# Antibody Fv against a putative transcriptional regulator from Paenibacillus

Target (a putative transcriptional regulator; the sequence may be one domain of it): MELTVRIRLKDILQERNMSQHQLAKLTDLRPSTISDLCKPTISRVYLSTIAVICGALNISVNDLIVMEPPIPS
Starting Fv, VH then VL: VH: QVQLVQSGAEVKKPGSSVKVSCKASGYTISKRFLHWVRQAPGQGLEWIGWIGAGEDATEYNEKFKGKATITADESTNTAYMELSSLRSEDTAVYYCARTSPFILFAYWGQGTLVTVSS VL: DIQMTQSPSTLSASVGDRVTITCRSSQSFPNSNSKILLEWYQQKPGKAPKLLIYKASILQSGVPARFSGSGSGTEFTLTISSLQPDDFATYYCFQIGDSDDTFGQGTKVEVK

Modelled complex:
Amino acid sequence: MELTVRIRLKDILQERNMSQHQLAKLTDLRPSTISDLCKPTISRVYLSTIAVICGALNISVNDLIVMEPPIPS
Amino acid sequence: QVQLVQSGAEVKKPGSSVKVSCKASGYTISKRFLHWVRQAPGQGLEWIGWIGAGEDATEYNEKFKGKATITADESTNTAYMELSSLRSEDTAVYYCARTSPFILFAYWGQGTLVTVSS
Amino acid sequence: DIQMTQSPSTLSASVGDRVTITCRSSQSFPNSNSKILLEWYQQKPGKAPKLLIYKASILQSGVPARFSGSGSGTEFTLTISSLQPDDFATYYCFQIGDSDDTFGQGTKVEVK
């Protein structure tokens, strides 16, 4: 079984009923940065971008970035 | 040090337009969101709209669509807000303000009084 | 459309008083969002507003500890535990929306 890493940002925004524009304003990131992170084809992200998104949403890195399939803790 | 310095006070006649400038220093204006906010005499604060980081994207309060136009010029590091079809109700102090992470209005310009009178 | 209603509109107080200002949103956000979208600002006559609190309860650097914020959902409170002479000002709440970011109408705190 192949292990992959997925960014859950699109899921989190849907769960919170929060728009990409709201997040862009809250993080002071470009709207295109947010929309790219919501695409299934995303393959790179800066650590600083992870930090500001997690800080803005009051979530942990583990809430945002997950292994598929999940790794037992 | 981040600073926002706005153009001077304006006196305008009804039906005319005004363009207020906001010159940024201490950062590159296209790299952060910049907002415009107004305050009529003796009244509260009212959000007008913003211009987005690096994309020239704009968003306006519904009240100001077709009324306000927000632009930026990276070569002079200056943002502009233009109001058209001025009415006496547009008399206000107009502020520019820059975001920081988590904070929409982290840095403010000094304000520009626009007076619309016949 | 989000409307933010502050109460009271004007508050007369003396130095040393505990002051409470309430801000009420016309629209509920999910609890996980309500705090992160709420800010408080202070404004003195002839000056631009100054940020006091973001994410409903986090004090901005340099803001005195007598200021505190709380609340969630549709109701948020700014409290000044012991009013000082520098605190006579107008206070605004602000909610980050999608295209309907909005300020409350303001609460003027004035000398009794």
């Amino acid at each position: 079984m192949e292990l992959t890493v997925r960014i859950r940002l699109k899921d989190i925004l849907q769960e919170r009923n929060m728009s990409q524009h709201q997040l862009a304003k809250l993080t002071d990131l470009r709207p295109s940065t947010i929309s790219d992170l919501c695409k299934p084809t995303i393959s790179r992200v800066y650590l600083s971008t992870i930090a500001v998104i997690c800080g803005a949403l009051n979530i942990s890195v583990n809430d945002l970035i997950v292994m598929e399939p999940p790794i037992p803790s | 040090q981040v600073q926002l310095v706005q153009s001077g006070a304006e006196v305008k006649k009804p039906g005319s337009s005004v363009k207020v400038s906001c010159k940024a220093s201490g950062y590159t204006i296209s790299k952060r969101f910049l907002h415009w906010v107004r305050q009529a005499p003796g009244q509260g604060l009212e959000w007008i709209g913003w211009i987005g980081a690096g994309e020239d994207a704009t968003e306006y309060n519904e009240k100001f669509k077709g009324k306000a136009t927000i632009t930026a010029d990276e070569s002079t590091n200056t943002a502009y807000m233009e109001l058209s079809s001025l009415r006496s109700e547009d008399t206000a102090v107009y502020y520019c303000a820059r975001t920081s992470p988590f904070i929409l209005f982290a840095y403010w310009g000094q304000g520009t009084l626009v007076t619309v009178s016949s | 459309d989000i409307q933010m209603t502050q109460s009271p509109s004007t508050l007369s107080a003396s130095v040393g008083d505990r002051v409470t200002i309430t801000c009420r949103s016309s629209q509920s956000f999910p609890n996980s969002n309500s705090k992160i979208l709420l800010e408080w600002y202070q404004q003195k006559p002839g000056k631009a507003p100054k940020l006091l609190i973001y994410k409903a309860s986090i004090l901005q650097s340099g803001v005195p500890a007598r200021f505190s914020g709380s609340g969630s959902g549709t109701e948020f409170t700014l409290t000044i535990s012991s009013l000082q002479p520098d605190d006579f000002a107008t206070y605004y709440c602000f909610q980050i929306g999608d295209s309907d970011d909005t300020f409350g109408q303001g609460t003027k705190v004035e000398v009794k």

Every judgement about binding here was read from computed structures, and nothing was tested at the bench. Residues were numbered sequentially along each chain, not by an antibody scheme.

## The site

The Fv sat over a helical surface of the target and the loops beside it. At its centre was the target's Lys25, with Asp28, Arg30, Pro31 and Ser32 on the VH side, and Arg16, Asn17, Met18, Ser19 and Gln22 on the VL side. A small nonpolar patch, formed by Leu26, Val52, Gly55, Ala56 and Leu57, lay between the two.

In the starting design, VH Phe33 packed across Ala24, Lys25, Asp28 and Pro31, and VH Phe102 filled the nonpolar patch. VH Arg32 formed a salt bridge with Asp28, and VL Asp101 formed one with Lys25. This design was the first reference. Each round tested mutations on the current reference.

## Round 1: VL glutamate for Pro30, serine for Ile96

Round 1 put glutamate in place of Pro30 (CDR-L1) and serine in place of Ile96 (CDR-L3). Predicted binding was weaker, and the reference stayed. Pro30 had made only light contact with Arg16, and the glutamate made no lasting one. Ser96 gained hydrogen bonds to Gln22 and Lys25, but neighbouring Asp98 lost its packing on Gln22 and its backbone bond to Lys25. Serine also gave up nonpolar bulk near Leu26, which may have contributed.

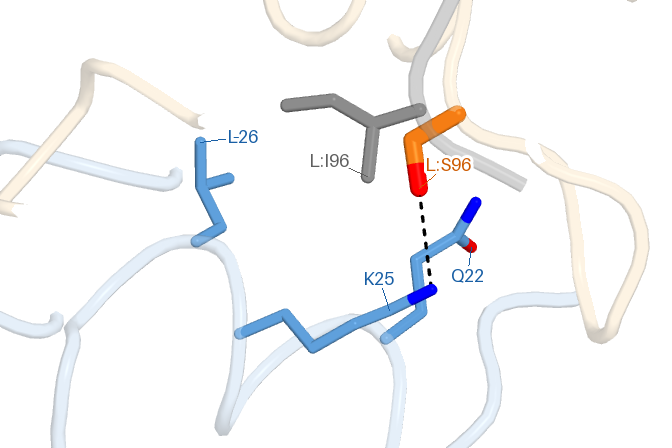
Serine in place of VL Ile96, near target Gln22, Lys25 and Leu26, with the old side chain in gray, the new one in orange and the target's residues in blue. Throughout, dashed lines are the polar contacts of just the one model drawn; the text follows the consensus of the predictions, so the two can differ.

## Round 2: VL tyrosine for Phe29, alanine for Ser32

Here tyrosine replaced Phe29 and alanine replaced Ser32, both in CDR-L1. Predicted binding was essentially unchanged, so the reference stayed. Phe29 had no lasting contact, whereas Tyr29 formed a hydrogen bond to Gln22. Position 32 touched Arg16 only lightly before and after. VL Ile36 gained packing on Met18 while Asp98 lost its packing on Gln22, so small gains and losses may have cancelled.

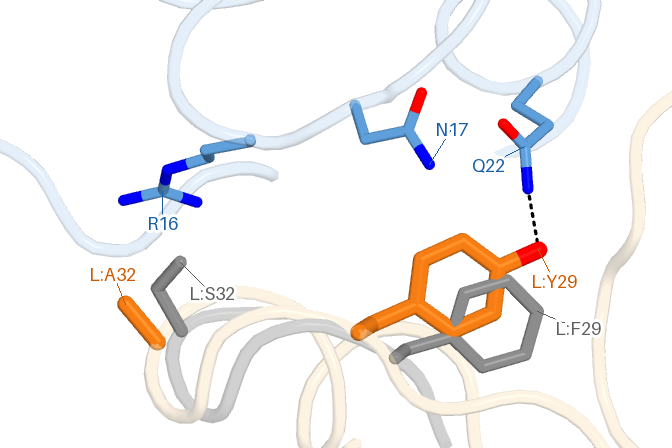
Tyrosine in place of VL Phe29 and alanine in place of VL Ser32, near target Arg16, Asn17 and Gln22.

## Round 3: VL tyrosine for Phe29, lysine for Asp101

The tyrosine at position 29 was tried again, this time with lysine in place of Asp101 in CDR-L3. Predicted binding was much weaker, and the reference stayed. Asp101 had formed a salt bridge with the target's Lys25. The prediction no longer placed the Fv reliably, so the new contacts could not be read. Lysine would set a positive charge against Lys25, a likely reason for the drop.

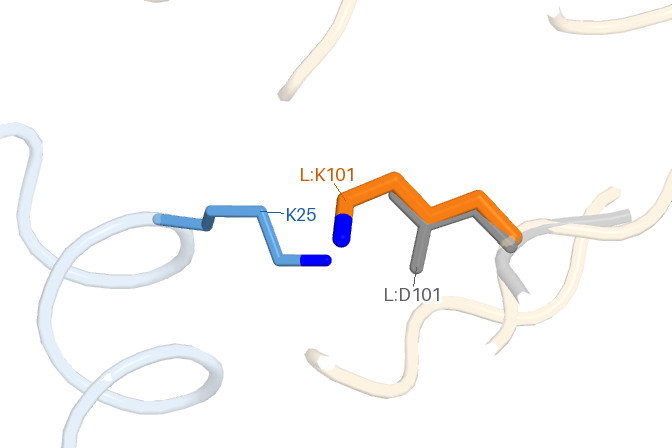
Lysine in place of VL Asp101, laid onto the earlier design's pose beside target Lys25.

## Round 4: VL asparagine for Ile36, serine for Lys55

Asparagine took the place of Ile36 (CDR-L1), and serine that of Lys55 (CDR-L2). Predicted binding was weaker, and the reference stayed. Ile36 had packed on Leu26 and Leu57. Lys55 had hydrogen-bonded to the backbone of Gly55 and to Asn58, and had packed on Ala56. The model gave no trustworthy placement for the variant. Putting polar asparagine against two leucines probably did not help, but the two mutations were not separated.

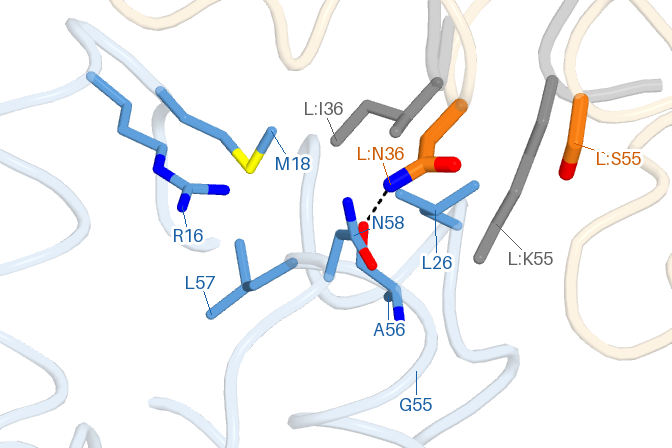
Asparagine in place of VL Ile36 and serine in place of VL Lys55, near target Arg16, Met18, Leu26, Gly55, Ala56, Leu57 and Asn58.

## Round 5: VH histidine for Arg32, VL glutamine for Asp98

This round paired histidine in place of VH Arg32 (CDR-H1) with glutamine in place of VL Asp98 (CDR-L3). Predicted binding was much stronger, and the double mutant became the new reference. His32 exchanged the arginine's salt bridge with Asp28 for a hydrogen bond and still packed there. Asp98 had bonded to Ser19; Gln98 hydrogen-bonded to Asn17 and its backbone, and packed on Ser19 and Gln22. The longer, uncharged glutamine may suit this polar stretch better. VH Trp50 also gained packing on His21 and Pro31. Credit could not be divided between the two mutations.

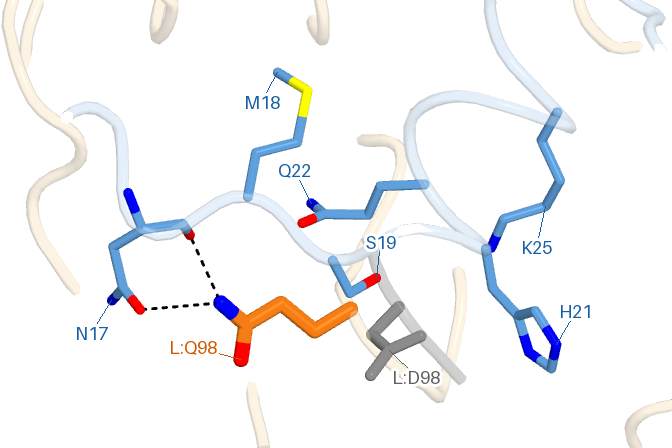
Glutamine in place of VL Asp98, near target Asn17, Met18, Ser19, His21, Gln22 and Lys25.

## Round 6: VH proline for His32, serine for Phe33

Two neighbours in CDR-H1 changed together: proline replaced His32 and serine replaced Phe33. Predicted binding was weaker, and the reference stayed. Pro32 kept only a light contact with Asp28. Ser33 held the backbone hydrogen bond to Asp28 and added one from its side chain, but the packing on Ala24, Lys25, Asp28 and Pro31 was gone. Losing that aromatic surface was probably costly.

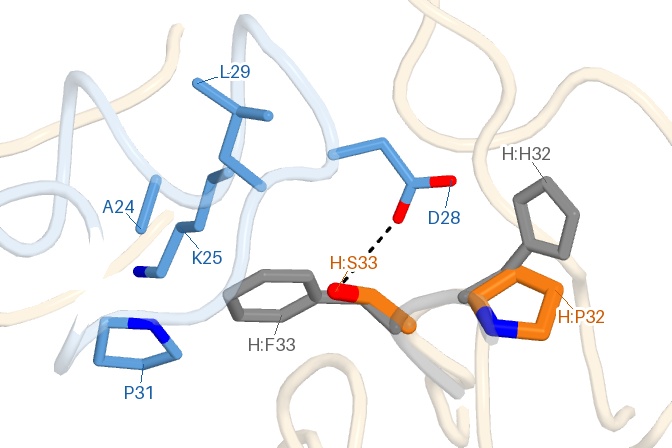
Proline in place of VH His32 and serine in place of VH Phe33, near target Ala24, Lys25, Asp28, Leu29 and Pro31.

## Round 7: VH leucine for Phe33, phenylalanine for Leu104, VL arginine for Gly97

Three mutations were combined: leucine in place of VH Phe33, phenylalanine in place of VH Leu104 (CDR-H3) and arginine in place of VL Gly97 (CDR-L3). Predicted binding was much weaker, and the reference stayed. Leu33 still packed on Ala24 and Lys25 but no longer on Asp28 or Pro31. Phe104 packed on Lys25 as Leu104 had, and Arg97 kept the backbone bond to Lys25. A new salt bridge between VH Glu55 and Arg30 did not rescue the design. Arginine's positive charge near Lys25 may have hurt, though no single mutation was isolated.

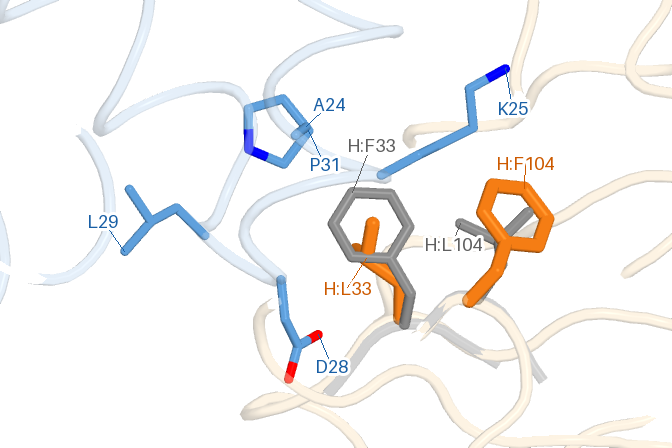
Leucine in place of VH Phe33 and phenylalanine in place of VH Leu104, near target Ala24, Lys25, Asp28, Leu29 and Pro31.

## Round 8: VH phenylalanine for Gly52, VL isoleucine for Lys55, phenylalanine for Gly97

Phenylalanine replaced VH Gly52 (CDR-H2), isoleucine replaced VL Lys55, and phenylalanine replaced VL Gly97. Predicted binding came out level, and the reference stayed. Phe52 packed on Arg30 and Pro31, where glycine had made only slight contact with Pro31. Ile55 lost all of the lysine's contacts, and Phe97 lost the backbone bond to Lys25. The new aromatic contact may have offset those losses.

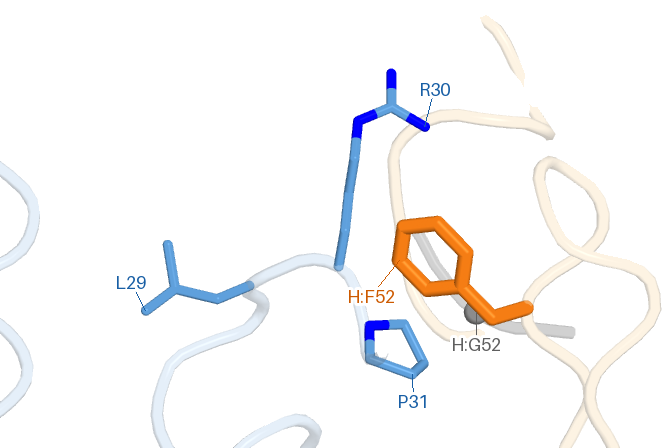
Phenylalanine in place of VH Gly52, near target Leu29, Arg30 and Pro31.

## Round 9: VH valine for Phe102, VL leucine for Ile96

Valine went in for VH Phe102 (CDR-H3) and leucine for VL Ile96. Predicted binding was weaker, and the reference stayed. Val102 kept its backbone bond to Leu26 but packed only on Ala56, no longer reaching Val52 or Gly55. Leu96 kept its backbone bond to Gln22 and packed on Gln22, Lys25 and Leu26, more than isoleucine had. Valine was probably too small to fill the nonpolar patch.

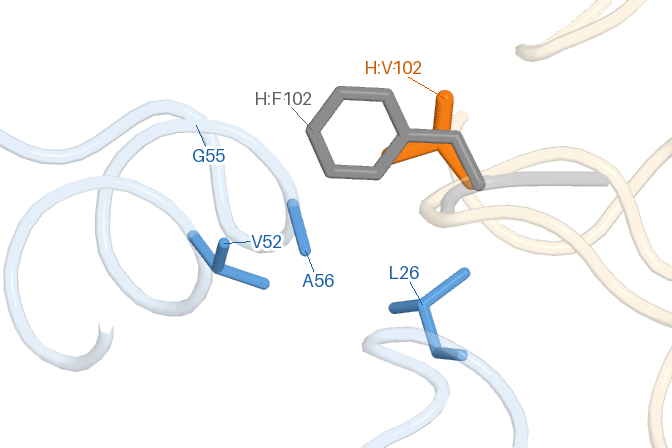
Valine in place of VH Phe102, near target Leu26, Val52, Gly55 and Ala56.

## Round 10: VL arginine for Ser32, tyrosine for Asp101

In VL, arginine replaced Ser32 and tyrosine replaced Asp101. Predicted binding was much weaker, and the reference stayed. Ser32 had made a backbone hydrogen bond to Arg16, and Asp101 had both packed on Lys25 and formed a salt bridge with it. Once more the variant had no dependable modelled placement. Tyrosine cannot replace aspartate's negative charge opposite Lys25, which may explain much of the loss.

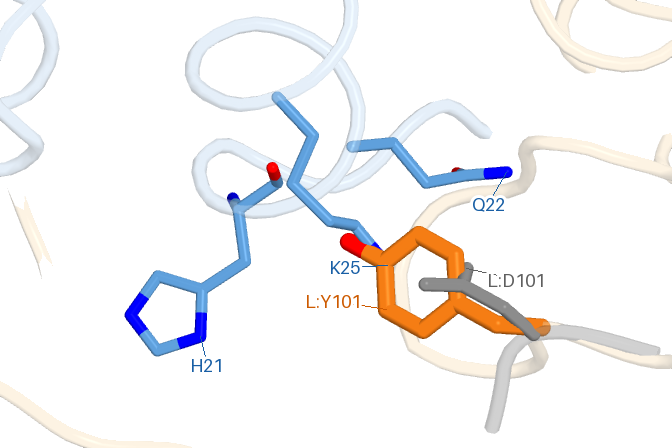
Tyrosine in place of VL Asp101, laid onto the earlier design's pose near target His21, Gln22 and Lys25.

## Round 11: VH alanine for Thr99, VL tyrosine for Phe29

Alanine took the place of VH Thr99 (CDR-H3), and tyrosine returned in place of VL Phe29. Predicted binding was stronger, and this pair became the new reference. Thr99 had packed on Asp28, while Ala99 made only light contact. Tyr29 lightly touched Asn17 and Gln22. The one clear gain was a backbone hydrogen bond from VL Ser99 to Lys25. These contacts did not really explain the improvement.

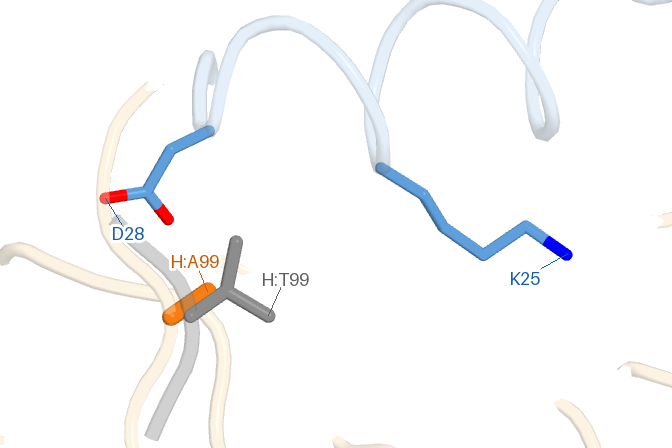
Alanine in place of VH Thr99, near target Lys25 and Asp28.

## Round 12: VH tryptophan for Ala53, VL leucine for Ser32

Round 12 set tryptophan in place of VH Ala53 (CDR-H2) and leucine in place of VL Ser32. Predicted binding was weaker, and the reference stayed. Trp53 packed widely, on Asp28, Leu29, Arg30 and Pro31, where alanine had met only Arg30. Yet VH Trp50 and Ala57 lost their packing on Pro31, and VH Asp56 lost its hydrogen bond to Ser32. The bulky newcomer may have displaced its neighbours. Leu32 lost the serine's light contact with Arg16.

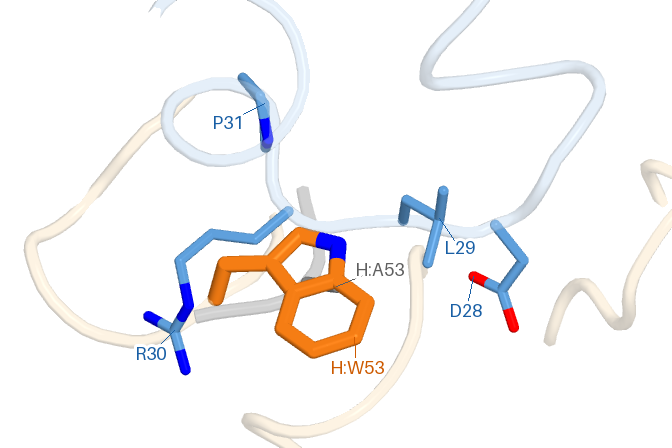
Tryptophan in place of VH Ala53, near target Asp28, Leu29, Arg30 and Pro31.

## Round 13: VH tyrosine for Phe102, VL arginine for Ser32

Tyrosine replaced VH Phe102 and arginine replaced VL Ser32. Predicted binding held steady, and the reference stayed. Tyr102 kept the phenylalanine's backbone bond to Leu26 and its packing on Gly55 and Ala56, then added packing on Val52 and a hydrogen bond to that residue's backbone. Arg32 packed on Arg16, placing like charges close together, which may have offset the gain. VH Trp50 also lost its packing on Lys25.

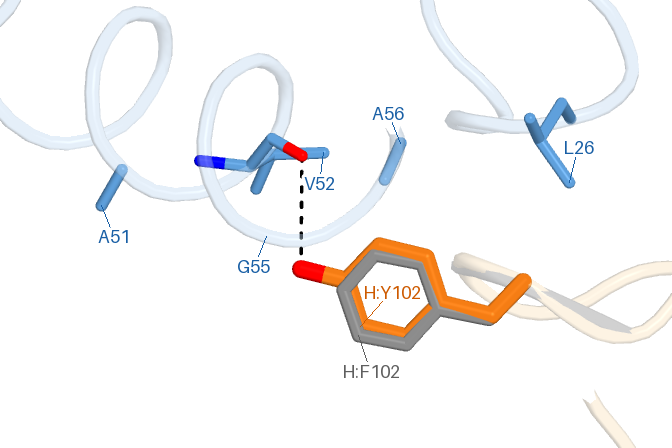
Tyrosine in place of VH Phe102, near target Leu26, Ala51, Val52, Gly55 and Ala56.

## Round 14: VH tyrosine for Gly52, VL threonine for Asn33, leucine for Ile36

Tyrosine was placed at VH Gly52, with threonine for VL Asn33 and leucine for VL Ile36, both in CDR-L1. Predicted binding was stronger, and the triple mutant became the new reference. Gly52 had no lasting contact, whereas Tyr52 packed on Arg30 and Pro31. Thr33 lost the asparagine's hydrogen bond to the backbone of Arg16 but packed on Met18 as well as Arg16. Leu36 left Leu26, stayed on Leu57 and reached Asn58. VH Glu55 regained its hydrogen bonds to Ser32. The added aromatic surface at position 52 probably helped, though its share was not isolated.

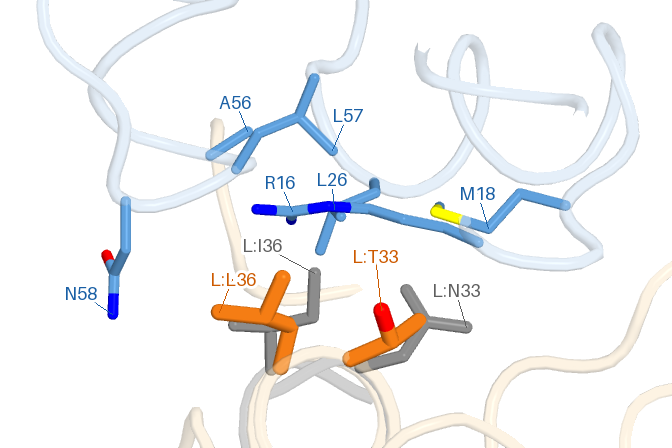
Threonine in place of VL Asn33 and leucine in place of VL Ile36, near target Arg16, Met18, Leu26, Ala56, Leu57 and Asn58.

## Round 15: VH tryptophan for Phe33, phenylalanine for Trp50

Two VH aromatics were exchanged for other aromatics: tryptophan for Phe33 and phenylalanine for Trp50 (CDR-H2). Predicted binding was weaker, and the reference stayed. Trp33 kept all of the phenylalanine's contacts, adding packing on His21 and hydrogen bonds to the backbones of Ala24 and Leu29. Phe50 kept Lys25 but lost His21 and Pro31, perhaps because it is smaller. Across the interface, VL Gln98 lost its contacts with Ser19. More contacts at position 33 did not mean stronger predicted binding.

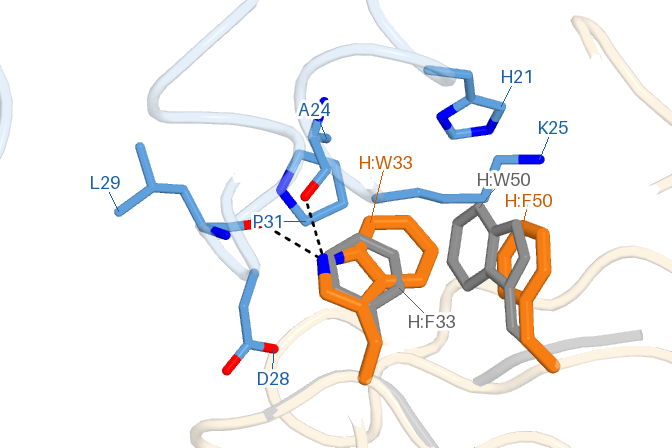
Tryptophan in place of VH Phe33 and phenylalanine in place of VH Trp50, near target His21, Ala24, Lys25, Asp28, Leu29 and Pro31.

## Round 16: VH glutamate for Tyr52, VL aspartate for Ser28, isoleucine for Asp101

Glutamate replaced VH Tyr52, aspartate replaced VL Ser28 (CDR-L1), and isoleucine replaced VL Asp101. Predicted binding was much weaker, and the reference stayed. Glu52 still packed on Arg30 and Pro31 and gained a salt bridge with Arg30. Asp28 of VL lost the serine's light contact with Asn17. Ile101 packed on Lys25 but could not keep the salt bridge, a plausible main cost.

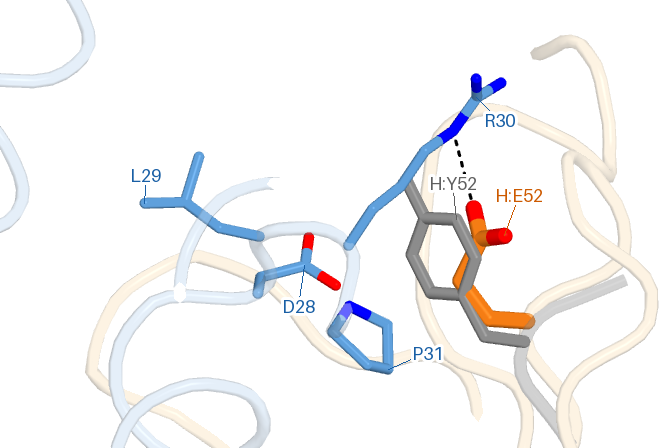
Glutamate in place of VH Tyr52, near target Asp28, Leu29, Arg30 and Pro31.

## The best design

The best design was the reference set in round 14. Its predicted binding was much stronger than that of the starting Fv. It carried His32, Tyr52 and Ala99 in VH, and Tyr29, Thr33, Leu36 and Gln98 in VL.

Best Fv, VH then VL: VH: QVQLVQSGAEVKKPGSSVKVSCKASGYTISKHFLHWVRQAPGQGLEWIGWIYAGEDATEYNEKFKGKATITADESTNTAYMELSSLRSEDTAVYYCARASPFILFAYWGQGTLVTVSS VL: DIQMTQSPSTLSASVGDRVTITCRSSQSYPNSTSKLLLEWYQQKPGKAPKLLIYKASILQSGVPARFSGSGSGTEFTLTISSLQPDDFATYYCFQIGQSDDTFGQGTKVEVK

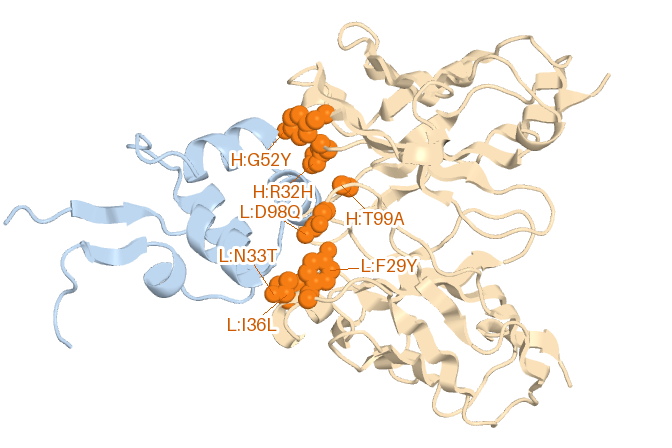
The whole complex, with the target in pale blue, the binder in pale orange and the side chains that differ from the start as orange spheres.

## What this target wants from a binder

The predictions most consistently favored a negative charge opposite the target's Lys25. Lysine, tyrosine and isoleucine in place of VL Asp101 all came with much weaker predicted binding, although each arrived with another mutation.

On the VH side, they favored phenylalanine at position 33, over Ala24, Lys25, Asp28 and Pro31. Serine, leucine and tryptophan there all belonged to weaker combinations. Tryptophan at position 50 also appeared worth keeping, on the evidence of one paired test. At position 102, a large aromatic suited the nonpolar patch: tyrosine was tolerated, while valine featured in a weaker pair. An aromatic at position 52 looked useful against Arg30 and Pro31, and glutamate there did not pay off despite its salt bridge.

On the VL side, the predictions favored a nonpolar side chain at position 36, near Leu57, and the long, neutral, polar glutamine at position 98, near Asn17 and Ser19. Isoleucine at position 96 outlasted both serine and leucine. Lys55 made several contacts, yet losing them was not always costly overall.

The patterns to avoid were a lost or reversed charge at VL Asp101, small or polar replacements for the VH aromatics, and great bulk at VH Ala53. Because mutations were always tested in combination, each of these preferences remains provisional.